User: The target is EAL domain-containing protein, from Archaea: MSTYKVVFHLYEFKRSQIALSYIHNLFDDLGMDQVDFELVLNGSGVKLMKKESRFKSFLNNIAKRGVTFAVCANSLDDLGIEEEELLDFAEIVSAGVSELVKKQNQGWAYVKP
The starting nanobody is: QVQLVESGGGLVQSGDSLRLSCTASGRGIKFFAMGWYRQAPGKRRELVADIFVFGVIAYADSVKGRFTISRDNTKDTVYLQMNSLKPEDTAVYYCNALEMNSENEYWGKGTQVTVSS

The predicted pose of the binder on its target:
């Protein structure tokens, strides 16, 4: 059982490096076994999850360690990105904002880097 | 805004070592992810190594254990130490800088590495 539950929100792709550095620091400080961790991506942030993502090695590593990635379907449609273009561990949700509300109602801490 | 200049390429024999350097001017590299890419004739440009601002390093599978990326932010320089070179490492090697907190991306002009058997 984890001690912490946190949902990170990436809205802008350009903030990917900061978001990932915060995830790295949080994991390094608290330990992955102490945290239920989800990254919600909407807006241009969904570009982070494309198969050709420069960050795919880092993303794959933290996915294997239990980080979940929720990708907004509406944002994918807006940008013309097909599900087949995404990294295998990406989980498509109907709306990113709804996922954020659900997690916060479940008592997850909200972090927007 | 940022200019990247690669150096250290050349012609070497299989098994040799070579060290590439990439020096930035205009702005320092402290807040950039730095990377090396390569492009062989008839092939797509591929990532060789990345070093991020927070110190995380990633390598292409084909170079793991042979190549080492490092950075010196005080000299605004990123290095690629290439050991145990093989003919299939022959390519133009490009330095890349991706600015933190933006989509601004900068490329060097490249340096040729040729590995003969």
């Amino acid at each position: 059982m984890s001690t912490y539950k946190v949902v990170f929100h990436l809205y802008e792709f350009k903030r990917s490096q900061i978001a990932l550095s915060y995830i790295h620091n949080l994991f390094d400080d608290l330990g992955m076994d102490q945290v239920d961790f989800e990254l919600v991506l909407n807006g241009s942030g969904v570009k982070l999850m494309k198969k050709e993502s420069r960050f795919k090695s880092f993303l794959n590593n933290i996915a294997k360690r239990g980080v979940t990635f929720a990708v907004c379907a509406n944002s994918l449609d807006d940008l013309g990105i097909e599900e087949e273009e995404l990294l295998d561990f990406a989980e498509i949700v109907s709306a990113g904002v709804s996922e954020l509300v659900k997690k916060q109602n479940q008592g997850w801490a909200y972090v927007k880097p | 805004q940022v200019q990247l200049v690669e150096s250290g390429g050349g012609l070497v024999q299989s098994g040799d070592s070579l060290r590439l350097s990439c020096t930035a001017s205009g702005r320092g590299i402290k807040f950039f992810a730095m990377g090396w890419y390569r492009q062989a004739p008839g092939k797509r440009r591929e990532l060789v190594a990345d070093i991020f601002v927070f110190g995380v390093i990633a390598y292409a599978d084909s170079v793991k254990g042979r190549f080492t990326i490092s950075r010196d932010n005080t000299k605004d320089t990123v290095y690629l130490q290439m050991n145990s070179l093989k003919p299939e490492d022959t390519a133009v090697y490009y330095c890349n800088a991706l600015e933190m907190n933006s989509e601004n991306e900068y490329w060097g002009k490249g340096t040729q590495v040729t590995v003969s058997s």
All structures and changes in binding discussed here are computed predictions; none has been measured. Counting residues straight along each chain, take F52→T/F54→R first, both in the binder's CDR2. What does that variant do?

Advisor: It is predicted to diminish binding severely, so the starting design remains the running best. In the starting model, the binder's F52 packs against the target's F55, while F54 lies against L20, S21 and H24. With T52 and R54 in place, the model no longer settles on a trustworthy pose, so there are no new contacts to compare. A likely reason is that two large aromatic side chains give way to a small polar one and a charged one, but this pair cannot show which substitution matters more.

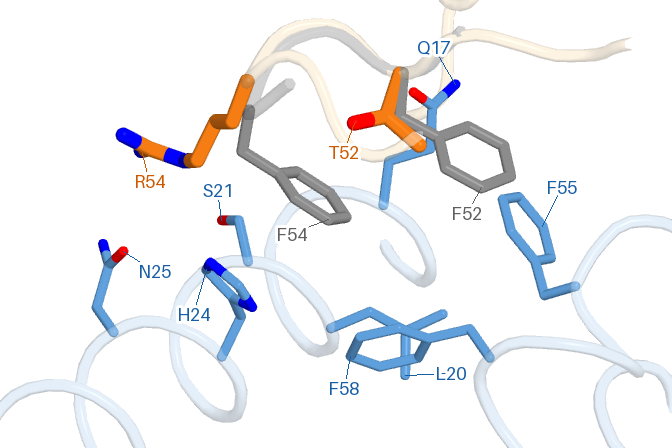
F52→T/F54→R, with the old side chains in gray, the new ones in orange and the target's Q17, L20, S21, H24, N25, F55 and F58 in blue. Throughout, dashed lines are the polar contacts of just the one model drawn; a bond that most other predictions lack is treated as absent in the text.

User: What about A33→Q, which puts a longer, polar side chain in CDR1?

Advisor: This substitution is expected to hurt, though less drastically than the first variant, and it is not kept. A33 makes only slight contact with the target's Q17 and R54. Q33 actually touches more, resting on Q17 and F55, but the binder's D50 stops packing against R54. The longer side chain may crowd its neighbors, so that a new contact comes at the cost of an old one.

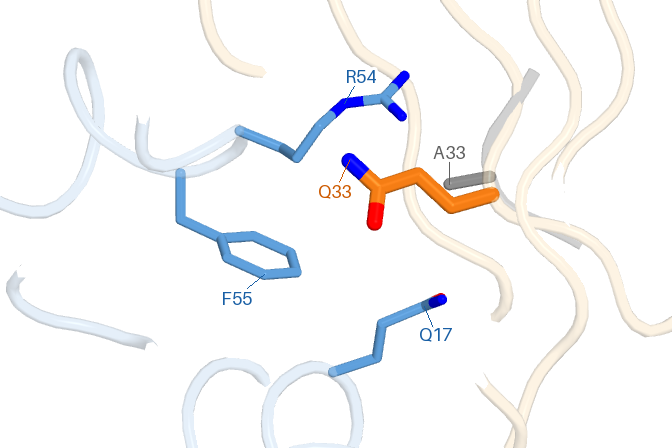
A33→Q, shown with target residues Q17, R54 and F55.

User: Back in CDR2, suppose F52 changes alone: F52→V. It stays hydrophobic but gets smaller.

Advisor: F52→V is predicted to be highly damaging, and the running best stands. F52 packs on the target's F55 beforehand; afterwards no placement of the binder is reliable enough to read contacts from. Valine is hydrophobic too, so the probable problem is size: it is shorter than phenylalanine and has no ring to lay against F55.

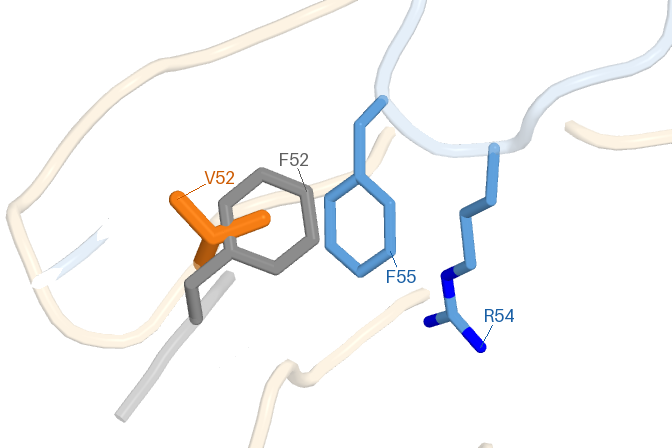
F52→V, shown with target residues R54 and F55.

User: Now a variant that spans two loops: F54→M in CDR2 with L98→F in CDR3.

Advisor: This one is predicted to boost binding, and both substitutions are carried forward in a new running best. M54 packs on the target's I18, S21 and Y22, where F54 had touched L20, S21 and H24. At position 98, leucine's packing on R54 and its backbone hydrogen bond to Q17 give way to a phenylalanine that packs on F13, R54 and F55.

The whole pose shifts as well. A33 now packs on F55, F52 gains L20, and V53 forms a backbone hydrogen bond to Q17. In exchange, D50 no longer packs on R54, M100 leaves I18, and N101 loses its hydrogen bond to R15. The larger aromatic surface at 98 plausibly contributes, but the substitutions came together, so neither can claim the gain.

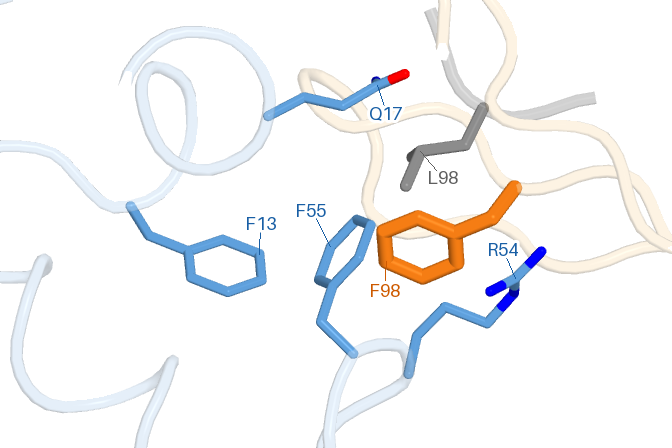
L98→F from the F54→M/L98→F variant, shown with target residues F13, Q17, R54 and F55.

User: On that running best, what happens with G35→F/D50→K? G35 is at the end of CDR1 and D50 at the start of CDR2.

Advisor: Binding is predicted to fall sharply, and neither substitution is kept. D50 forms a salt bridge with the target's R54, and G35 just grazes that same arginine. The variant yields no dependable pose. K50 would bring a positive charge to a positively charged partner, which probably contributes, although the bulky F35 could also be to blame.

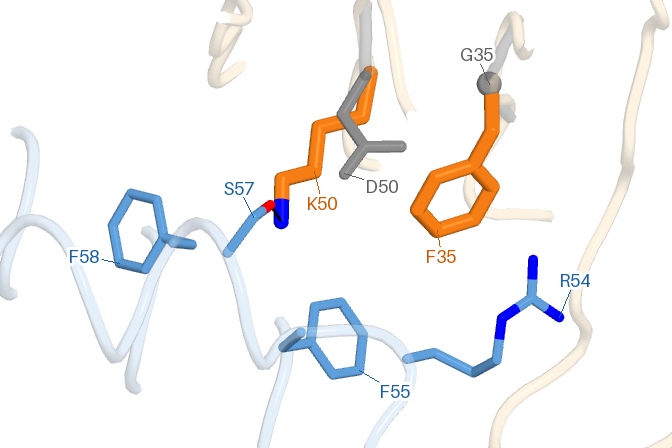
G35→F/D50→K, shown with target residues R54, F55, S57 and F58.

User: And E103→G, which removes a charged side chain from CDR3?

Advisor: E103→G is expected to hurt badly, leaving the running best unchanged. E103 packs on the target's F13 and forms a salt bridge with K47. Glycine has no side chain with which to do either, and the model finds no convincing pose without it. Losing the charge pair is a reasonable explanation.

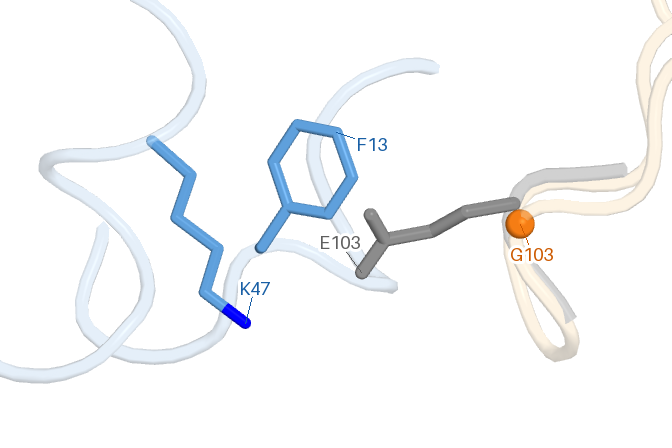
E103→G, shown with target residues F13 and K47.

User: F52 has more neighbors since the pose shifted. How does F52→T fare on its own here?

Advisor: It is predicted to be severely damaging, and F52 stays. In the running best, F52 packs on the target's Q17, L20, F55 and F58. With T52, the predicted pose is too uncertain to interpret. Threonine is smaller and more polar, so it probably cannot fill a site lined largely by hydrophobic side chains.

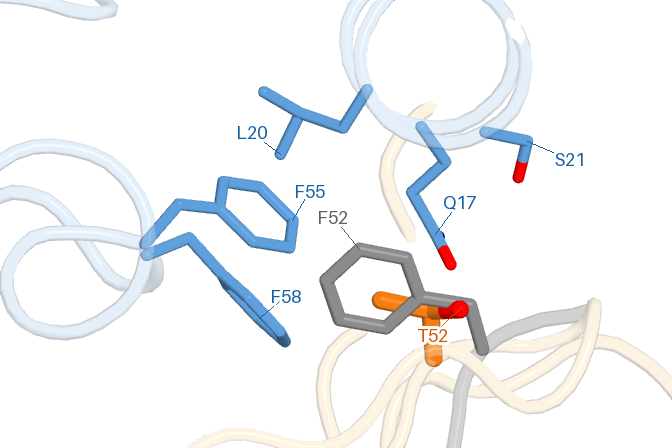
F52→T, shown with target residues Q17, L20, S21, F55 and F58.

User: Next, two neighbors in CDR1 together: A33→N/M34→Y.

Advisor: That variant is predicted to diminish binding greatly, so neither substitution is carried forward. A33 packs on the target's F55, while M34 has only a marginal contact with R54. Once both change, no confident arrangement emerges. Both new side chains are bulkier than the old ones and may not fit in this close-packed area, but the pair does not reveal which does the harm.

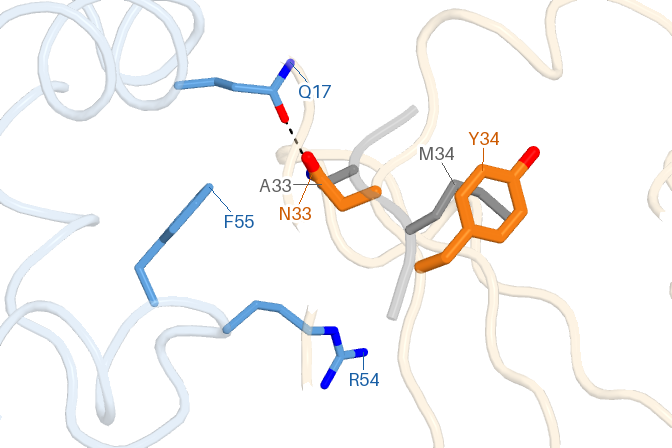
A33→N/M34→Y, shown with target residues Q17, R54 and F55.

User: What if A33 becomes acidic while CDR3 gains a positive charge, as in A33→D/N96→R?

Advisor: The prediction is a large loss, and the running best holds. A33 sits against the target's F55, and N96 hydrogen-bonds to R54. The variant has no reliably predicted pose. R96 would set one positive charge near another, a plausible source of repulsion, but D33 changes at the same time and its share is unknown.

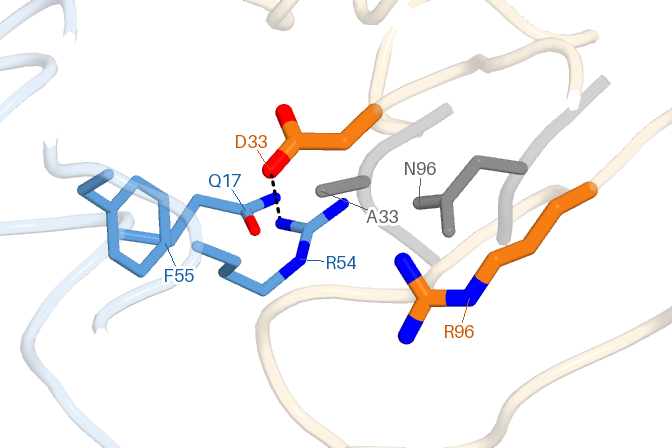
A33→D/N96→R, shown with target residues Q17, R54 and F55.

User: Return to position 52 with a different hydrophobic side chain: F52→L.

Advisor: F52→L is predicted to be tolerated, with binding about the same. As it offers no clear gain, F52 remains in the running best. L52 keeps all four of the old contacts on the target: Q17, L20, F55 and F58. The binder's D50 and A58 also come to pack on F58. Leucine is longer than valine and more hydrophobic than threonine, which may be why it can stand in for the aromatic ring here.

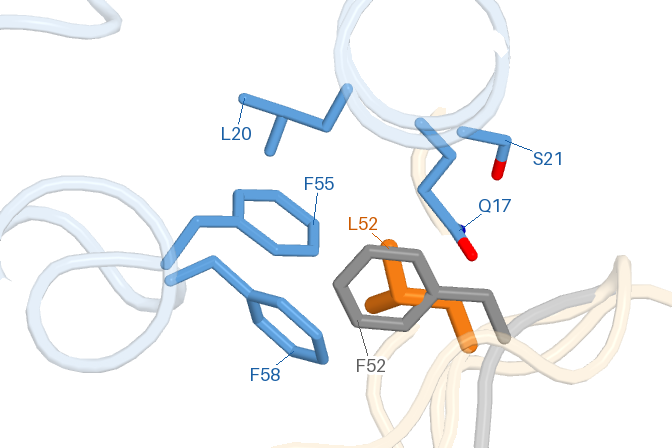
F52→L, shown with target residues Q17, L20, S21, F55 and F58.

User: Could a hydrophobic side chain also serve at 103, in CDR3? Consider E103→L.

Advisor: It is expected to hurt, and by a wide margin; E103 is retained. The glutamate packs on the target's F13 and pairs with K47. Leucine could in principle offer F13 a hydrophobic surface, but it has no charge for K47, and the model gives no dependable pose. The missing charge is the likeliest reason.

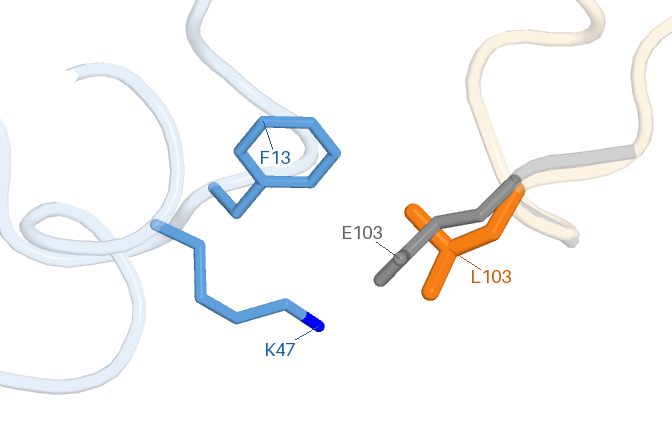
E103→L, laid onto the earlier design's pose and shown with target residues F13 and K47.

User: And E103→P, at the same site?

Advisor: This substitution is also predicted to be strongly damaging, and it is set aside. The same two contacts are at stake, F13 and the salt bridge with K47, and again no pose can be trusted. Proline carries no charge and also restricts the backbone, so either feature could contribute.

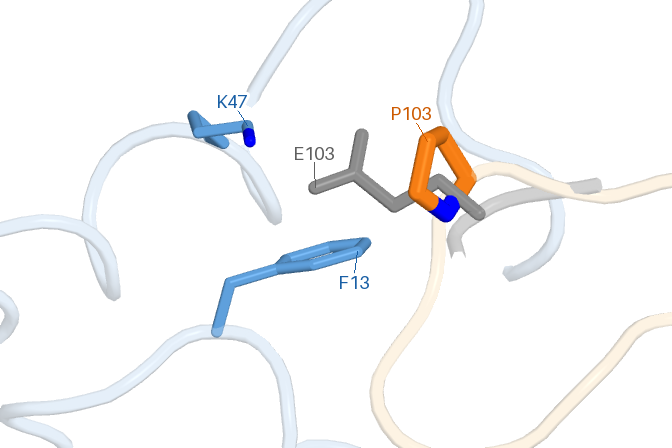
E103→P, laid onto the earlier design's pose and shown with target residues F13 and K47.

User: Now E103→A, joined by F32→V in CDR1. How does that variant do?

Advisor: It is predicted to be tolerated, at roughly the level of the running best, which is left as it is. E103 gives up its packing on the target's F13 and its salt bridge with K47, and A103 has only slight contact with K14, Q17 and I18. V32 packs on L20, where F32 had merely brushed Q17.

The binder also adopts a different pose, so this is not a simple loss of one side chain from an otherwise fixed interface. The new placement may make up for the missing salt bridge, but the listed contacts do not fully explain how, and the effect of E103→A alone remains unknown.

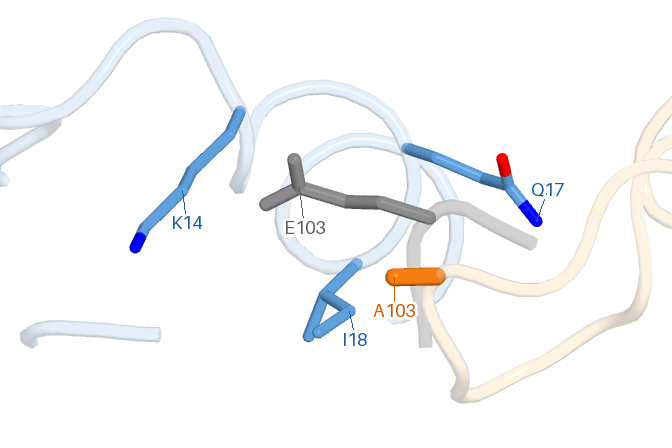
E103→A from the F32→V/E103→A variant, with the old binder laid onto the new pose and target residues K14, Q17 and I18 shown.

User: What does a larger side chain do at the other end of CDR2, in V56→F?

Advisor: V56→F is predicted to diminish binding heavily, so V56 stays. The valine packs on the target's S21 and H24. F56 keeps H24 and adds F58, but S21 drops out. Elsewhere, A33 loses F55, and F52 loses both L20 and F58. The bulky ring probably disturbs the surrounding packing more than its own new contact repays.

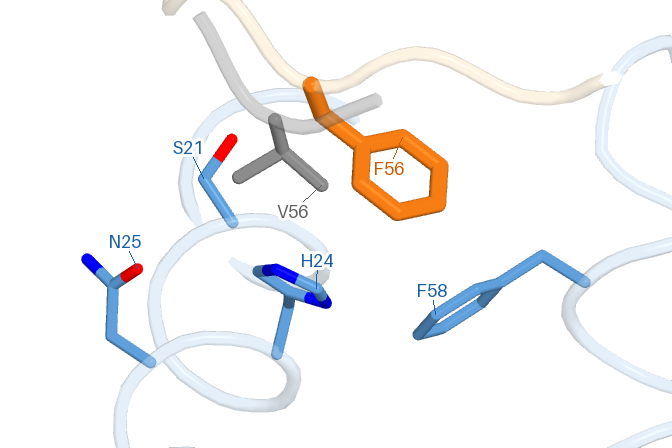
V56→F, shown with target residues S21, H24, N25 and F58.

User: Try enlarging two hydrophobic side chains at once: V53→I in CDR2 and F98→W in CDR3.

Advisor: The variant is predicted to be very damaging, and neither substitution is kept. Oddly, both positions hold on to their contacts. I53 still packs on the target's Q17 and makes the backbone hydrogen bond to it, and W98 still packs on F13, R54 and F55. The losses are elsewhere: A33 leaves F55, and F52 leaves L20. Added bulk may push these neighbors away, but the contacts account for the size of the drop only in part, and the two substitutions cannot be separated.

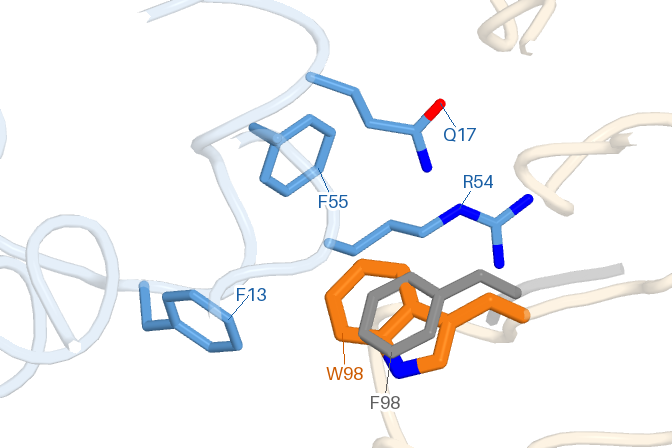
F98→W from the V53→I/F98→W variant, shown with target residues F13, Q17, R54 and F55.

User: Next is G35→R/V56→I, a large change paired with a small one.

Advisor: It is expected to hurt a great deal, and the running best does not move. G35 lies at the edge of the target's R54, while V56 packs on S21 and H24. No trustworthy pose is predicted for the variant. An arginine at 35 would bring positive charge close to R54, a likely difficulty, but the contribution of I56 is not isolated.

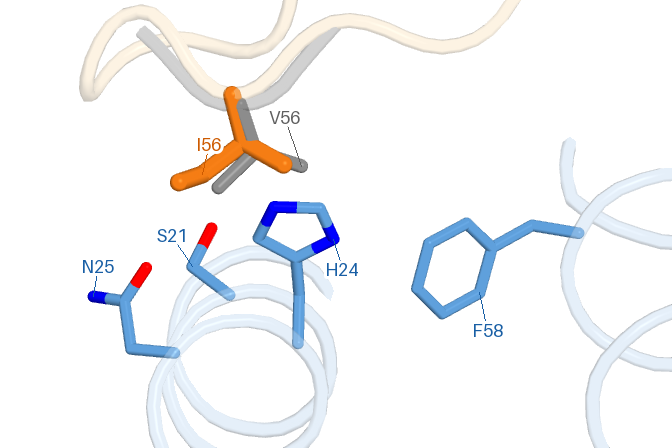
V56→I from the G35→R/V56→I variant, laid onto the earlier design's pose and shown with target residues S21, H24, N25 and F58.

User: I57 is also in CDR2. What about I57→K?

Advisor: I57→K is predicted to be advantageous, and K57 joins M54 and F98 in the new running best. The contacts give little reason for it: I57 only skims the target's H24, and K57 has no lasting contact with the target at all. The position evidently accepts a charged side chain in the model, but the source of the gain is unclear.

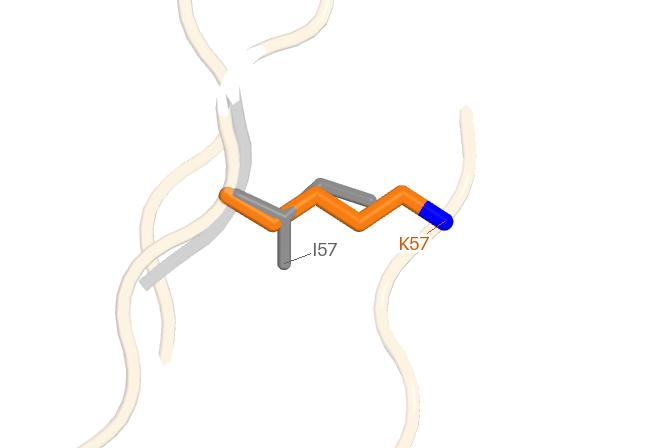
I57→K, with no target residue close enough to be drawn.

User: With K57 in place, how does an acidic residue at 56 do, in V56→D?

Advisor: It is predicted to be highly damaging, and V56 is kept. Valine packs on the target's S21 and H24; with D56, the model has no firm pose to offer. Swapping a compact hydrophobic side chain for a charged one probably spoils the packing here.

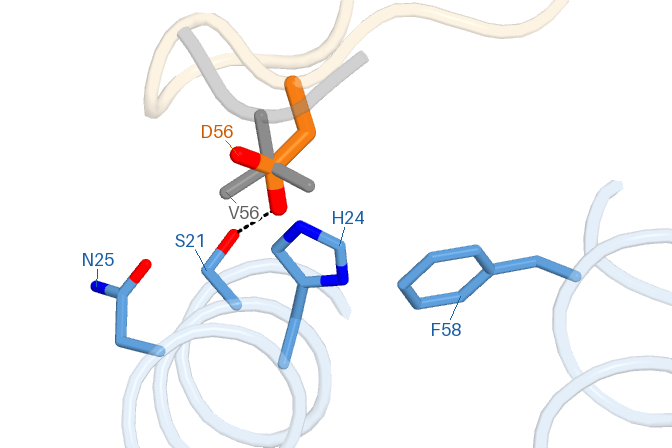
V56→D, shown with target residues S21, H24, N25 and F58.

User: And G55→D, right beside it in CDR2?

Advisor: G55→D is predicted to boost binding, so D55 is added to the running best. Neither G55 nor D55 has a steady contact with the target, so any benefit is probably indirect. Other parts of the binder do change: F31 gains a backbone hydrogen bond to the target's Q17, and Y37 now both hydrogen-bonds to R54 and packs on it. Meanwhile F52 gives up L20 and M54 gives up I18. The new contacts with R54 and Q17 may outweigh those losses, though why D55 brings them about is not evident.

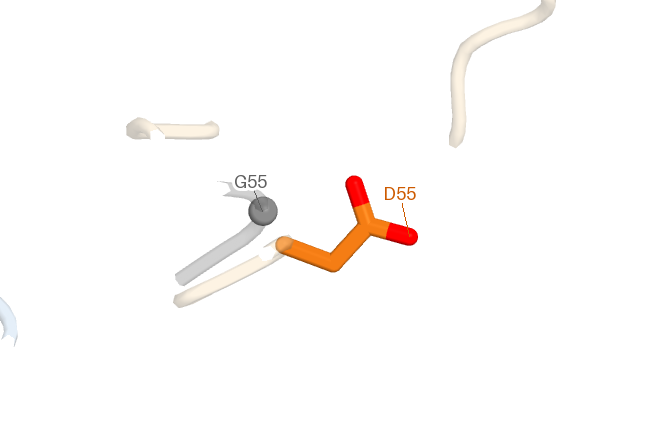
G55→D, with no target residue close enough to be drawn.

User: Which design is the overall best, then?

Advisor: It is the variant carrying F54→M, G55→D, I57→K and L98→F, predicted to bind far better than the starting design, with a confidently modeled interface. Whether it truly binds is unknown.
Its sequence is: QVQLVESGGGLVQSGDSLRLSCTASGRGIKFFAMGWYRQAPGKRRELVADIFVMDVKAYADSVKGRFTISRDNTKDTVYLQMNSLKPEDTAVYYCNAFEMNSENEYWGKGTQVTVSS

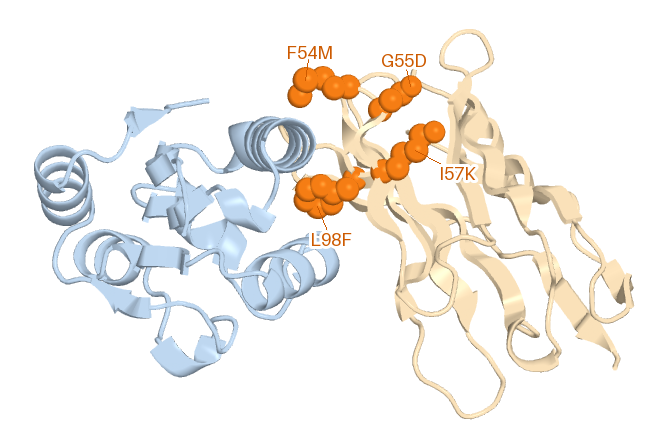
The whole final complex, with the target in pale blue, the binder in pale orange and the side chains that differ from the start as orange spheres.

User: What does this target want from a binder?

Advisor: The predictions favor hydrophobic packing framed by well-placed charges. At the center, position 52 needs a sizeable hydrophobic side chain against the target's Q17, F55 and F58. Phenylalanine and leucine both serve, whereas valine, tested in the starting design, and threonine do not. F98 covers F13, R54 and F55, and M54 reaches S21 and Y22; those two arrived together, so their separate merits are unproven.

The target's R54 favors acidic or polar partners: D50 through a salt bridge, N96 and Y37 through hydrogen bonds. Added positive charge nearby is best avoided, though every such variant carried a second substitution. E103 suits K47 and F13. Glycine, leucine and proline all fail there, while alanine is tolerated only alongside F32→V and in a different pose.

Tight spots call for restraint. Position 56 favors valine over phenylalanine or aspartate, and position 33 favors alanine over glutamine; asparagine and aspartate at 33 also did poorly, but only in pairs. Large residues at 35 likewise appear only in failing pairs, so glycine is the cautious choice.

Finally, K57 and D55 are each predicted to help without steady contacts of their own. Positions at the rim of the interface are therefore worth exploring, even when the contacts cannot say why.